How does a protein grip a surface where acidic side chains sit among greasy ones? The helical face of this target, a MafI family immunity protein from Enterobacterales, poses that problem: a binder has to cover nonpolar patches without leaving the neighbouring carboxylates cut off from water and short of partners.

Target sequence: MFAERIISFGRKLNGKLDQGLLDGALDYIKFNEEPLALEILCDHICEYDINVSQAEYDEVIELAKDMGFDINDAPYKHMKDLVI

Starting nanobody: QVQLVESGGGLVQAGGSLRLSCAASGFTVGNRVMGWYRQAPGKEREFVAAILGFSGSTYYADSVKGRFTISRDNAKNTVYLQMNSLKPEDTAVYYCAVELSSEESGGGNYQYWGQGTQVTVSS

Predicted starting complex, target first:
């Protein structure tokens, strides 16, 4: 259910986030660790200061909410500062 | 040069505890995804625990939840795995790993591994 949405979001980071780190995060989906995959993606976005569009931010926040994450906590809170 | 050196393994009775250490050099642990993996004889390496760099959130394999705790000490550039209530099935070589960009690693793989430390839990 969430796997396709996580992959779709991750593909929008192509060319922005290091490809190895991106692929590594998405590999956790194959091991049925979808929450870890999304959290690693978002942690990398914050750690490497990856700028995202408003649309990308809205997409990942909705996904995080649907997965049960607290969007007022890191990394999601900090991602607001990376919206361009 | 990136290096990870695991220590703290050994022989312990079932129900006992061990604390593994992973000393890092060539990068700073505090802002990177770090993890522990293990490999038992005749099995594939499996995920044990992770600590995320930016958020500090921790994740555990179901088999170790409630018994193992991953933590880090940024001043010592070290990651730990506290293993409590050990069982014979926890017997394995435990590996520390870090995820780095290709710029940070000089074009290498995104995951870098230590040499491992043996944990043996006797019944």
């Amino acid at each position: 259910m969430f796997a396709e949405r996580i992959i779709s979001f991750g593909r929008k980071l192509n060319g922005k986030l290091d490809q190895g780190l991106l692929d590594g995060a998405l590999d956790y989906i194959k091991f049925n660790e979808e929450p870890l995959a999304l959290e690693i993606l978002c942690d990398h976005i914050c750690e490497y200061d990856i700028n995202v569009s408003q649309a990308e931010y809205d997409e990942v926040i909705e996904l995080a909410k649907d997965m049960g994450f607290d969007i007022n906590d890191a990394p999601y809170k900090h991602m607001k500062d990376l919206v361009i | 040069q990136v290096q990870l050196v695991e220590s703290g393994g050994g022989l312990v009775q079932a129900g006992g505890s061990l604390r593994l250490s992973c000393a890092a050099s060539g990068f700073t642990v505090g802002n990177r995804v770090m993890g522990w993996y293990r490999q038992a004889p005749g099995k594939e390496r499996e995920f044990v625990a992770a600590i995320l760099g930016f958020s500090g959130s921790t994740y555990y394999a179901d088999s170790v939840k409630g018994r193992f705790t991953i933590s880090r000490d940024n001043a010592k550039n070290t990651v730990y795995l506290q293993m409590n209530s050990l069982k014979p099935e926890d017997t394995a070589v435990y590996y520390c790993a870090v995820e780095l960009s290709s710029e940070e690693s000089g074009g290498g793989n995104y995951q870098y591994w230590g040499q491992g430390t043996q944990v043996t839990v006797s019944s």

All structures and outcomes here are computed predictions, and none has been tested in the lab. Residues are numbered sequentially along each chain, not by an antibody scheme. Each candidate makes its replacements in the parent sequence, the best nanobody so far, whose binding loops are CDR1, CDR2 and CDR3.

What does Y110K do in CDR3, where the tyrosine lies against target G20 and G24?

Result: The ranking hardly moves. The lysine forms a salt bridge with target D27, but the one between binder R32 and target E47 disappears, so gains and losses may cancel.

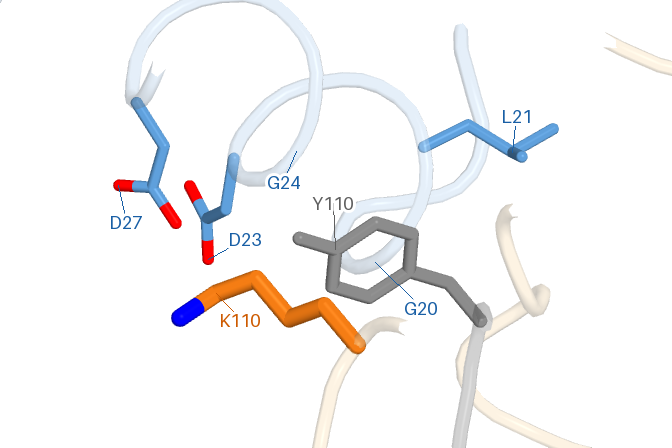
Y110K beside target G20, G24 and D27, with the old side chain gray, the new one orange and the target blue. Dashes in these pictures mark polar contacts in a single prediction; the text counts only contacts that most of the models share.

How about E99S, at a CDR3 glutamate that only grazes target L21, Y28, I40, H44 and Y48?

Result: This candidate ranks level with the parent sequence. Serine just brushes target L21, suggesting that the glutamate contributes little here.

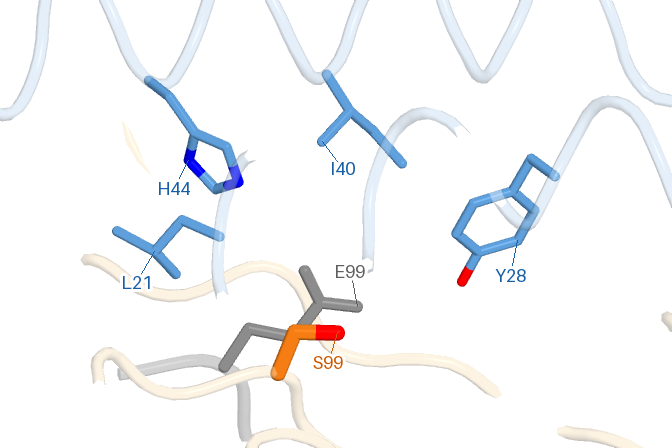
E99S with target L21, Y28, I40 and H44.

In CDR1, N31 rests on target E47. What comes of N31S?

Result: It is expected to make little difference. Serine scarcely reaches E47, and binder R32 again loses its salt bridge, so these contacts look dispensable.

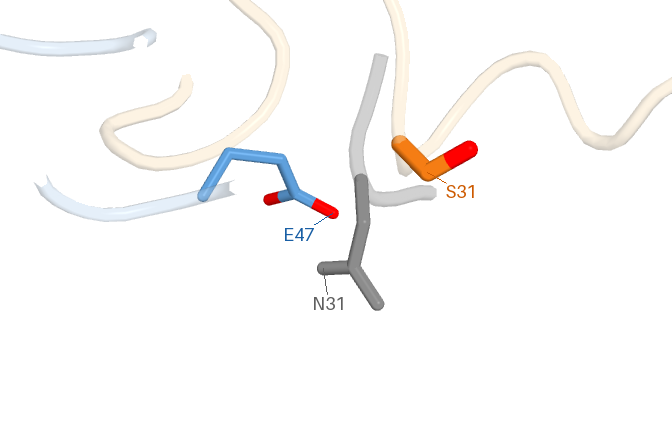
N31S next to target E47.

What if R32N, S55Y and S101K come together? R32 pairs with target E47, S55 in CDR2 hydrogen-bonds to target D43, and S101 in CDR3 touches target D18, L21 and Y48.

Result: The candidate ranks far lower. The nanobody cannot be placed reliably on the target, so there are no contacts to explain the drop.

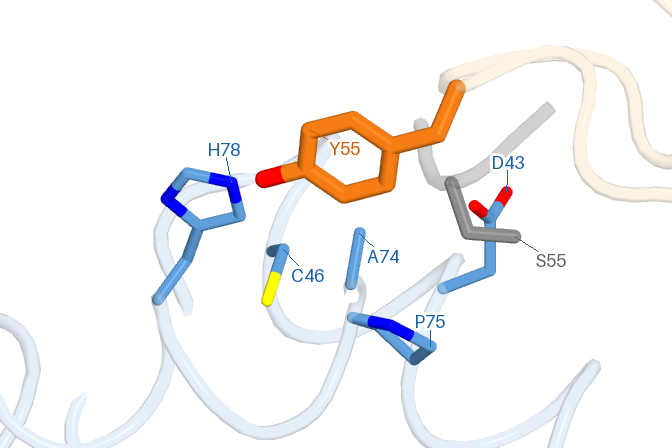
S55Y with target D43, C46, A74, P75 and H78.

How do F54H, Y59M and S101Y fare? In CDR2, F54 nestles among target D43, C46, A74, P75 and H78, and Y59 meets target L36 and E39. S101 sits by target L21.

Result: Together they are expected to hurt badly. The predicted arrangement is too uncertain to interpret, and no single replacement can be blamed.

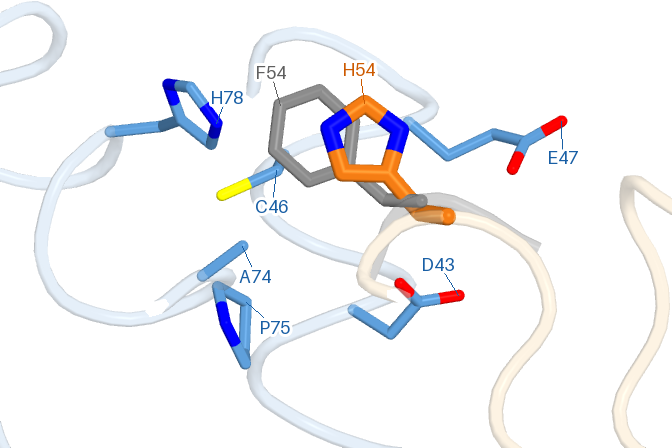
F54H among target D43, C46, P75 and H78.

What about N31S, F54Y and S101G, at residues touching target E47, the D43 to H78 patch and L21, respectively?

Result: This set ranks lower. Y54 gains a hydrogen bond to target H78, while S31 and G101 barely reach the target. Since N31S alone is neutral, lost packing or extra flexibility at 101 is a plausible cause, though it is not isolated.

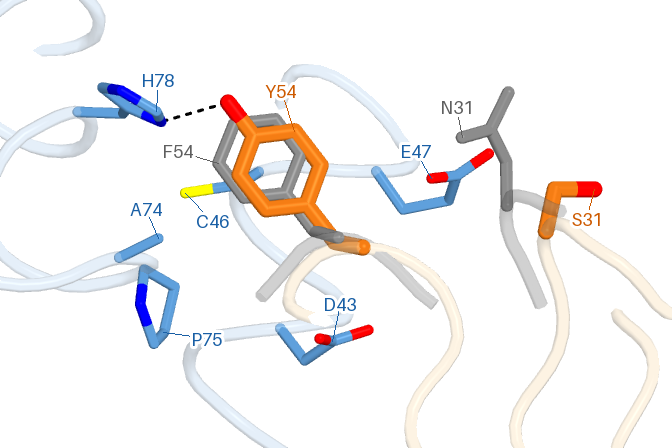
F54Y and N31S with target D43, E47 and H78.

E104 in CDR3 leans on target Y48 and hydrogen-bonds to it. Does shortening it with E104D matter?

Result: The rank is essentially unchanged. Aspartate keeps the hydrogen bond and gives up the packing, which apparently counts for little.

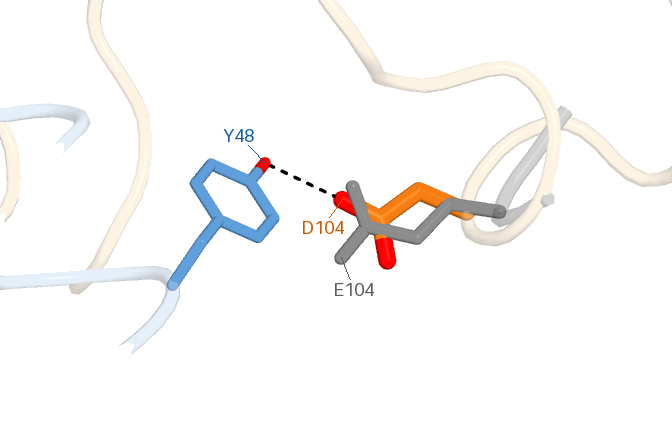
E104D beside target Y48.

What follows from R32Y, E99D and Y110H? The old residues pair with target E47, skim the target around L21 and cover target G20 and G24, respectively.

Result: The candidate roughly ties, so the starting design is still the parent sequence. Y32 cannot make the salt bridge, D99 stays loosely engaged, and H110 hydrogen-bonds to the backbone of target G20. These positions seem tolerant.

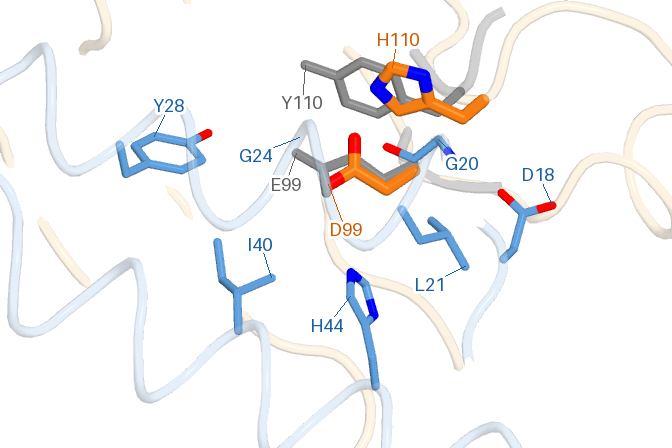
Y110H and E99D with target G20, L21, G24 and H44.

How does S101P play out, given the serine's contacts with target D18, L21 and Y48?

Result: It ranks higher and becomes the parent sequence. Proline touches the same residues, while binder Y37 gains contact with target F31 and binder E99 with target G24. A compact nonpolar residue may suit this spot and steady the loop, outweighing the loss of binder R32's salt bridge and binder E104's contacts.

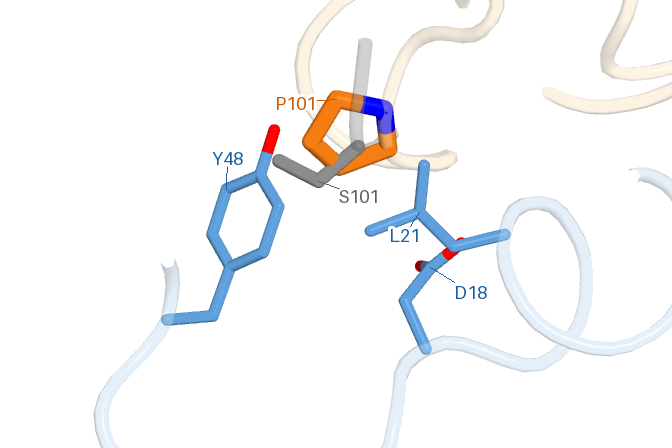
S101P against target D18, L21 and Y48.

Next door, L100 only brushes target D18 and L21. What is the effect of L100D?

Result: The ranking falls sharply. Aspartate finds no lasting partner, and binder N31 and R32 lose hydrogen bonds to target E47 and Y48. Leucine may support the loop's shape, and a new negative charge near target D18 is probably unwelcome.

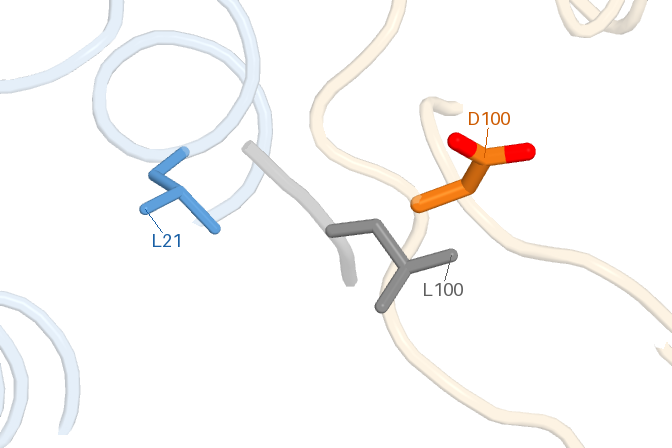
L100D near target L21.

What happens with N31E, E99G and S102Y? In this parent sequence, the old residues hydrogen-bond to target E47, H44 and D18, respectively.

Result: This candidate ranks much lower. Of those bonds, only the one from the backbone at 102 survives, and binder V33 slips off target H44. Charge repulsion at 31, a looser loop and the missing serine hydroxyl could all contribute.

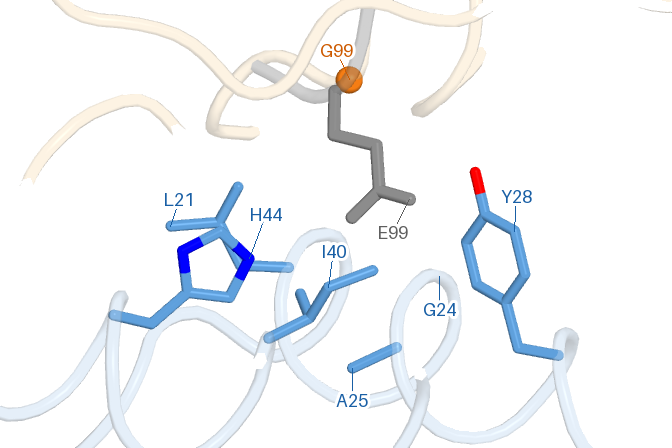
E99G with target L21, G24 and H44.

S55 holds target D43 through both backbone and side chain. What does S55Y do alone?

Result: It is expected to hurt. The ring reaches target C46, A74, P75 and H78, but the side-chain bond to D43 is gone. A small hydroxyl partner for that carboxylate appears to be worth more than the added surface.

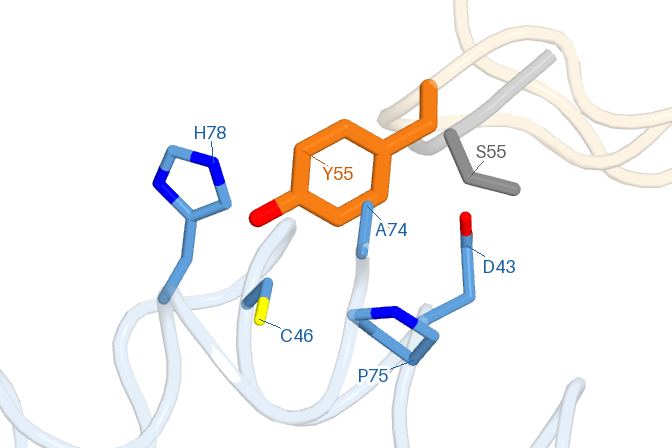
S55Y beside target D43, C46, A74, P75 and H78.

Where do F54H, Y59N and E103H lead? F54 lies on target D43, C46, E47 and H78, Y59 on target L36 and E39, and E103 in CDR3 has no steady partner.

Result: The combination ranks lower. H54 hydrogen-bonds to target H78, N59 keeps target L36 but loses E39, and H103 stays unengaged. Shrinking both aromatic side chains may be the cost.

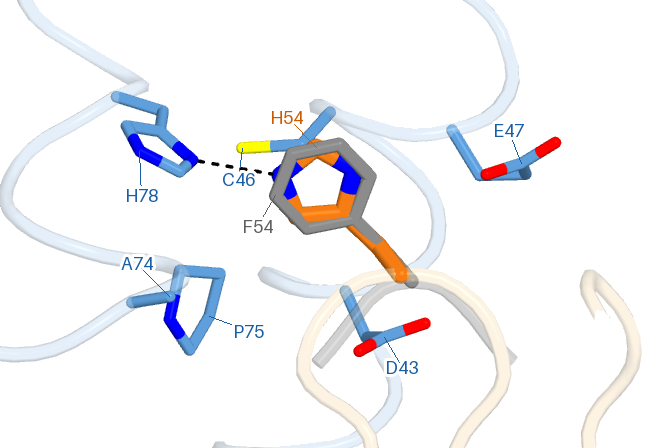
F54H with target D43, C46, E47, P75 and H78.

And F54H by itself, replacing the ring that lies between target D43 and H78?

Result: It ranks below the parent sequence. Histidine keeps the same neighbours and adds a hydrogen bond to H78, so the contacts alone do not explain the drop. The patch may prefer a larger, less polar ring.

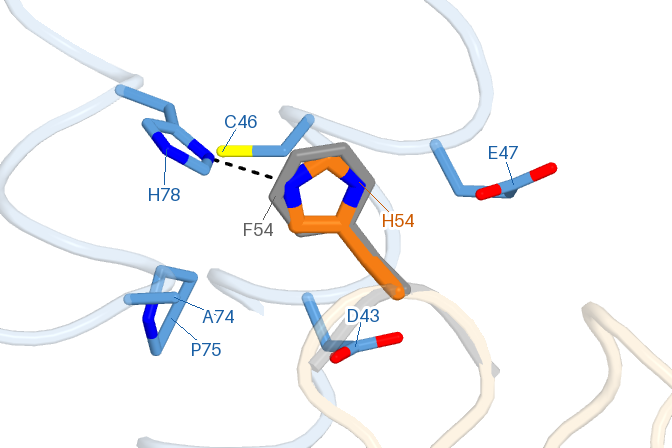
F54H amid target D43, C46, E47 and H78.

Y59 touches target L36 and hydrogen-bonds to target E39. What does Y59W bring?

Result: The replacement is expected to help, and it joins S101P in the parent sequence. Tryptophan spreads across target P35, L36 and F69 and hydrogen-bonds to target E33 instead. Its broader ring probably covers this nonpolar patch more fully.

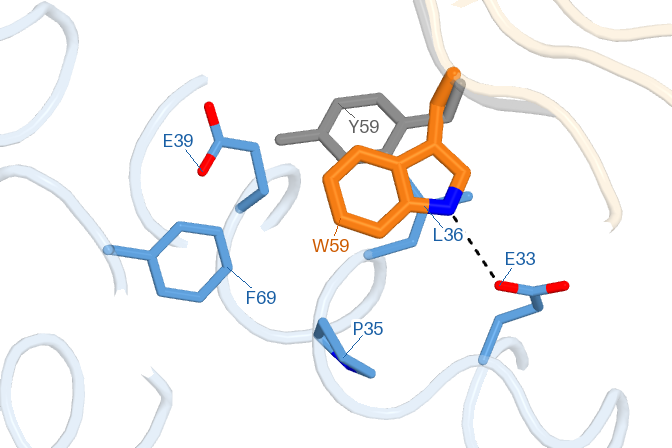
Y59W with target E33, P35, L36, E39 and F69.

E99 now contacts target G24 and hydrogen-bonds to target H44. How does E99D compare?

Result: There is no appreciable change, and the glutamate stays. The shorter aspartate loses the bond to H44, which suggests that bond is minor.

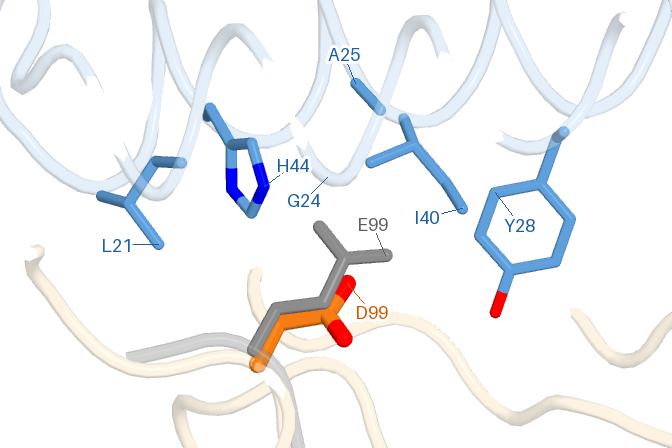
E99D near target L21, G24, Y28 and H44.

What do P101F, S102D and Y110D do to CDR3? P101 touches target D18, L21 and Y48, S102 hydrogen-bonds to target D18, and Y110 lies along target D23, G24 and D27.

Result: The trio ranks lower. F101 keeps proline's neighbours, but D102 brings a like charge close to target D18, and D110 touches only target G20. Adding acids against an acidic surface is a likely liability.

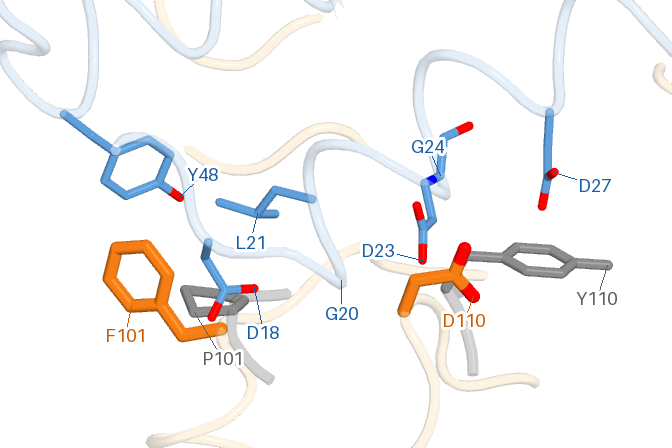
Y110D and P101F with target D18, G20, L21 and D27.

What of G53P, F54Y and P101I? The backbone of G53 in CDR2 hydrogen-bonds to target D43, F54 lies on target D43, C46, E47 and H78, and P101 meets target D18, L21 and Y48.

Result: This candidate ranks higher, and all three replacements are kept. P53 trades its hydrogen bond for packing against target D43, Y54 adds contact with target P75 and a hydrogen bond to H78, and I101 settles on target L21. Proline may stiffen CDR2 while tyrosine adds a polar bond without sacrificing ring size, but the credit cannot be divided.

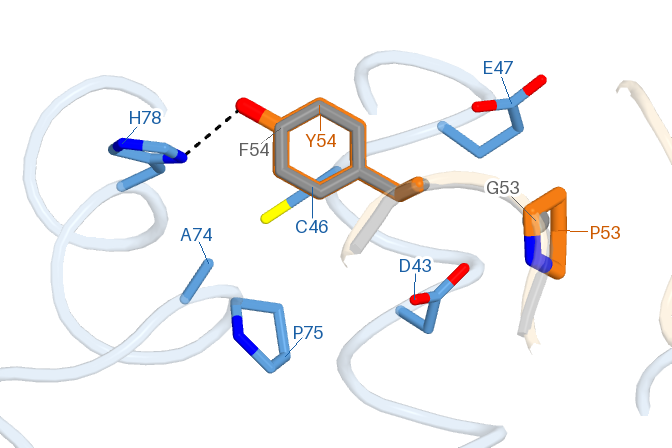
F54Y and G53P with target D43, C46, P75 and H78.

That candidate is the best overall. Carrying G53P, F54Y, Y59W and S101I relative to the starting design, it ranks far higher than the start and has a confidently predicted interface.

Final nanobody: QVQLVESGGGLVQAGGSLRLSCAASGFTVGNRVMGWYRQAPGKEREFVAAILPYSGSTWYADSVKGRFTISRDNAKNTVYLQMNSLKPEDTAVYYCAVELISEESGGGNYQYWGQGTQVTVSS

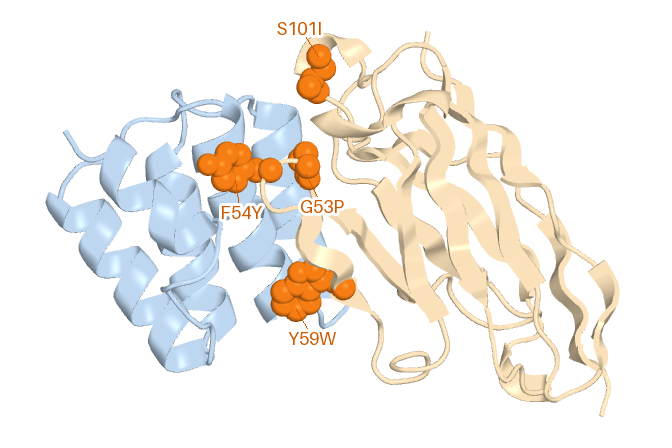
The final complex, with the target pale blue, the binder pale orange and the changed side chains as orange spheres.

The predictions favor a binder that wraps CDR2 around target D43, with a phenylalanine or tyrosine ring at 54, a small hydrogen-bonding serine at 55 and, in the best combination, proline at 53. They favor tryptophan at 59 over target P35, L36 and F69. In CDR3, they point to a moderately sized nonpolar residue at 101 against target L21, flanked by leucine at 100 and a serine at 102 that bonds to target D18. Binder V33, Y37, F47 and L52, never varied, cover the target around Y28, L36 and I40.

Binder positions 31, 32, 99, 104 and 110 each tolerate some change, and a new salt bridge at 110 brings no net predicted gain. The things to avoid are histidine at 54, a bulky ring at 55 and new acids near target D18, above all at 100. Glycine at 99 or 101 is also suspect, though it is seen only in combinations.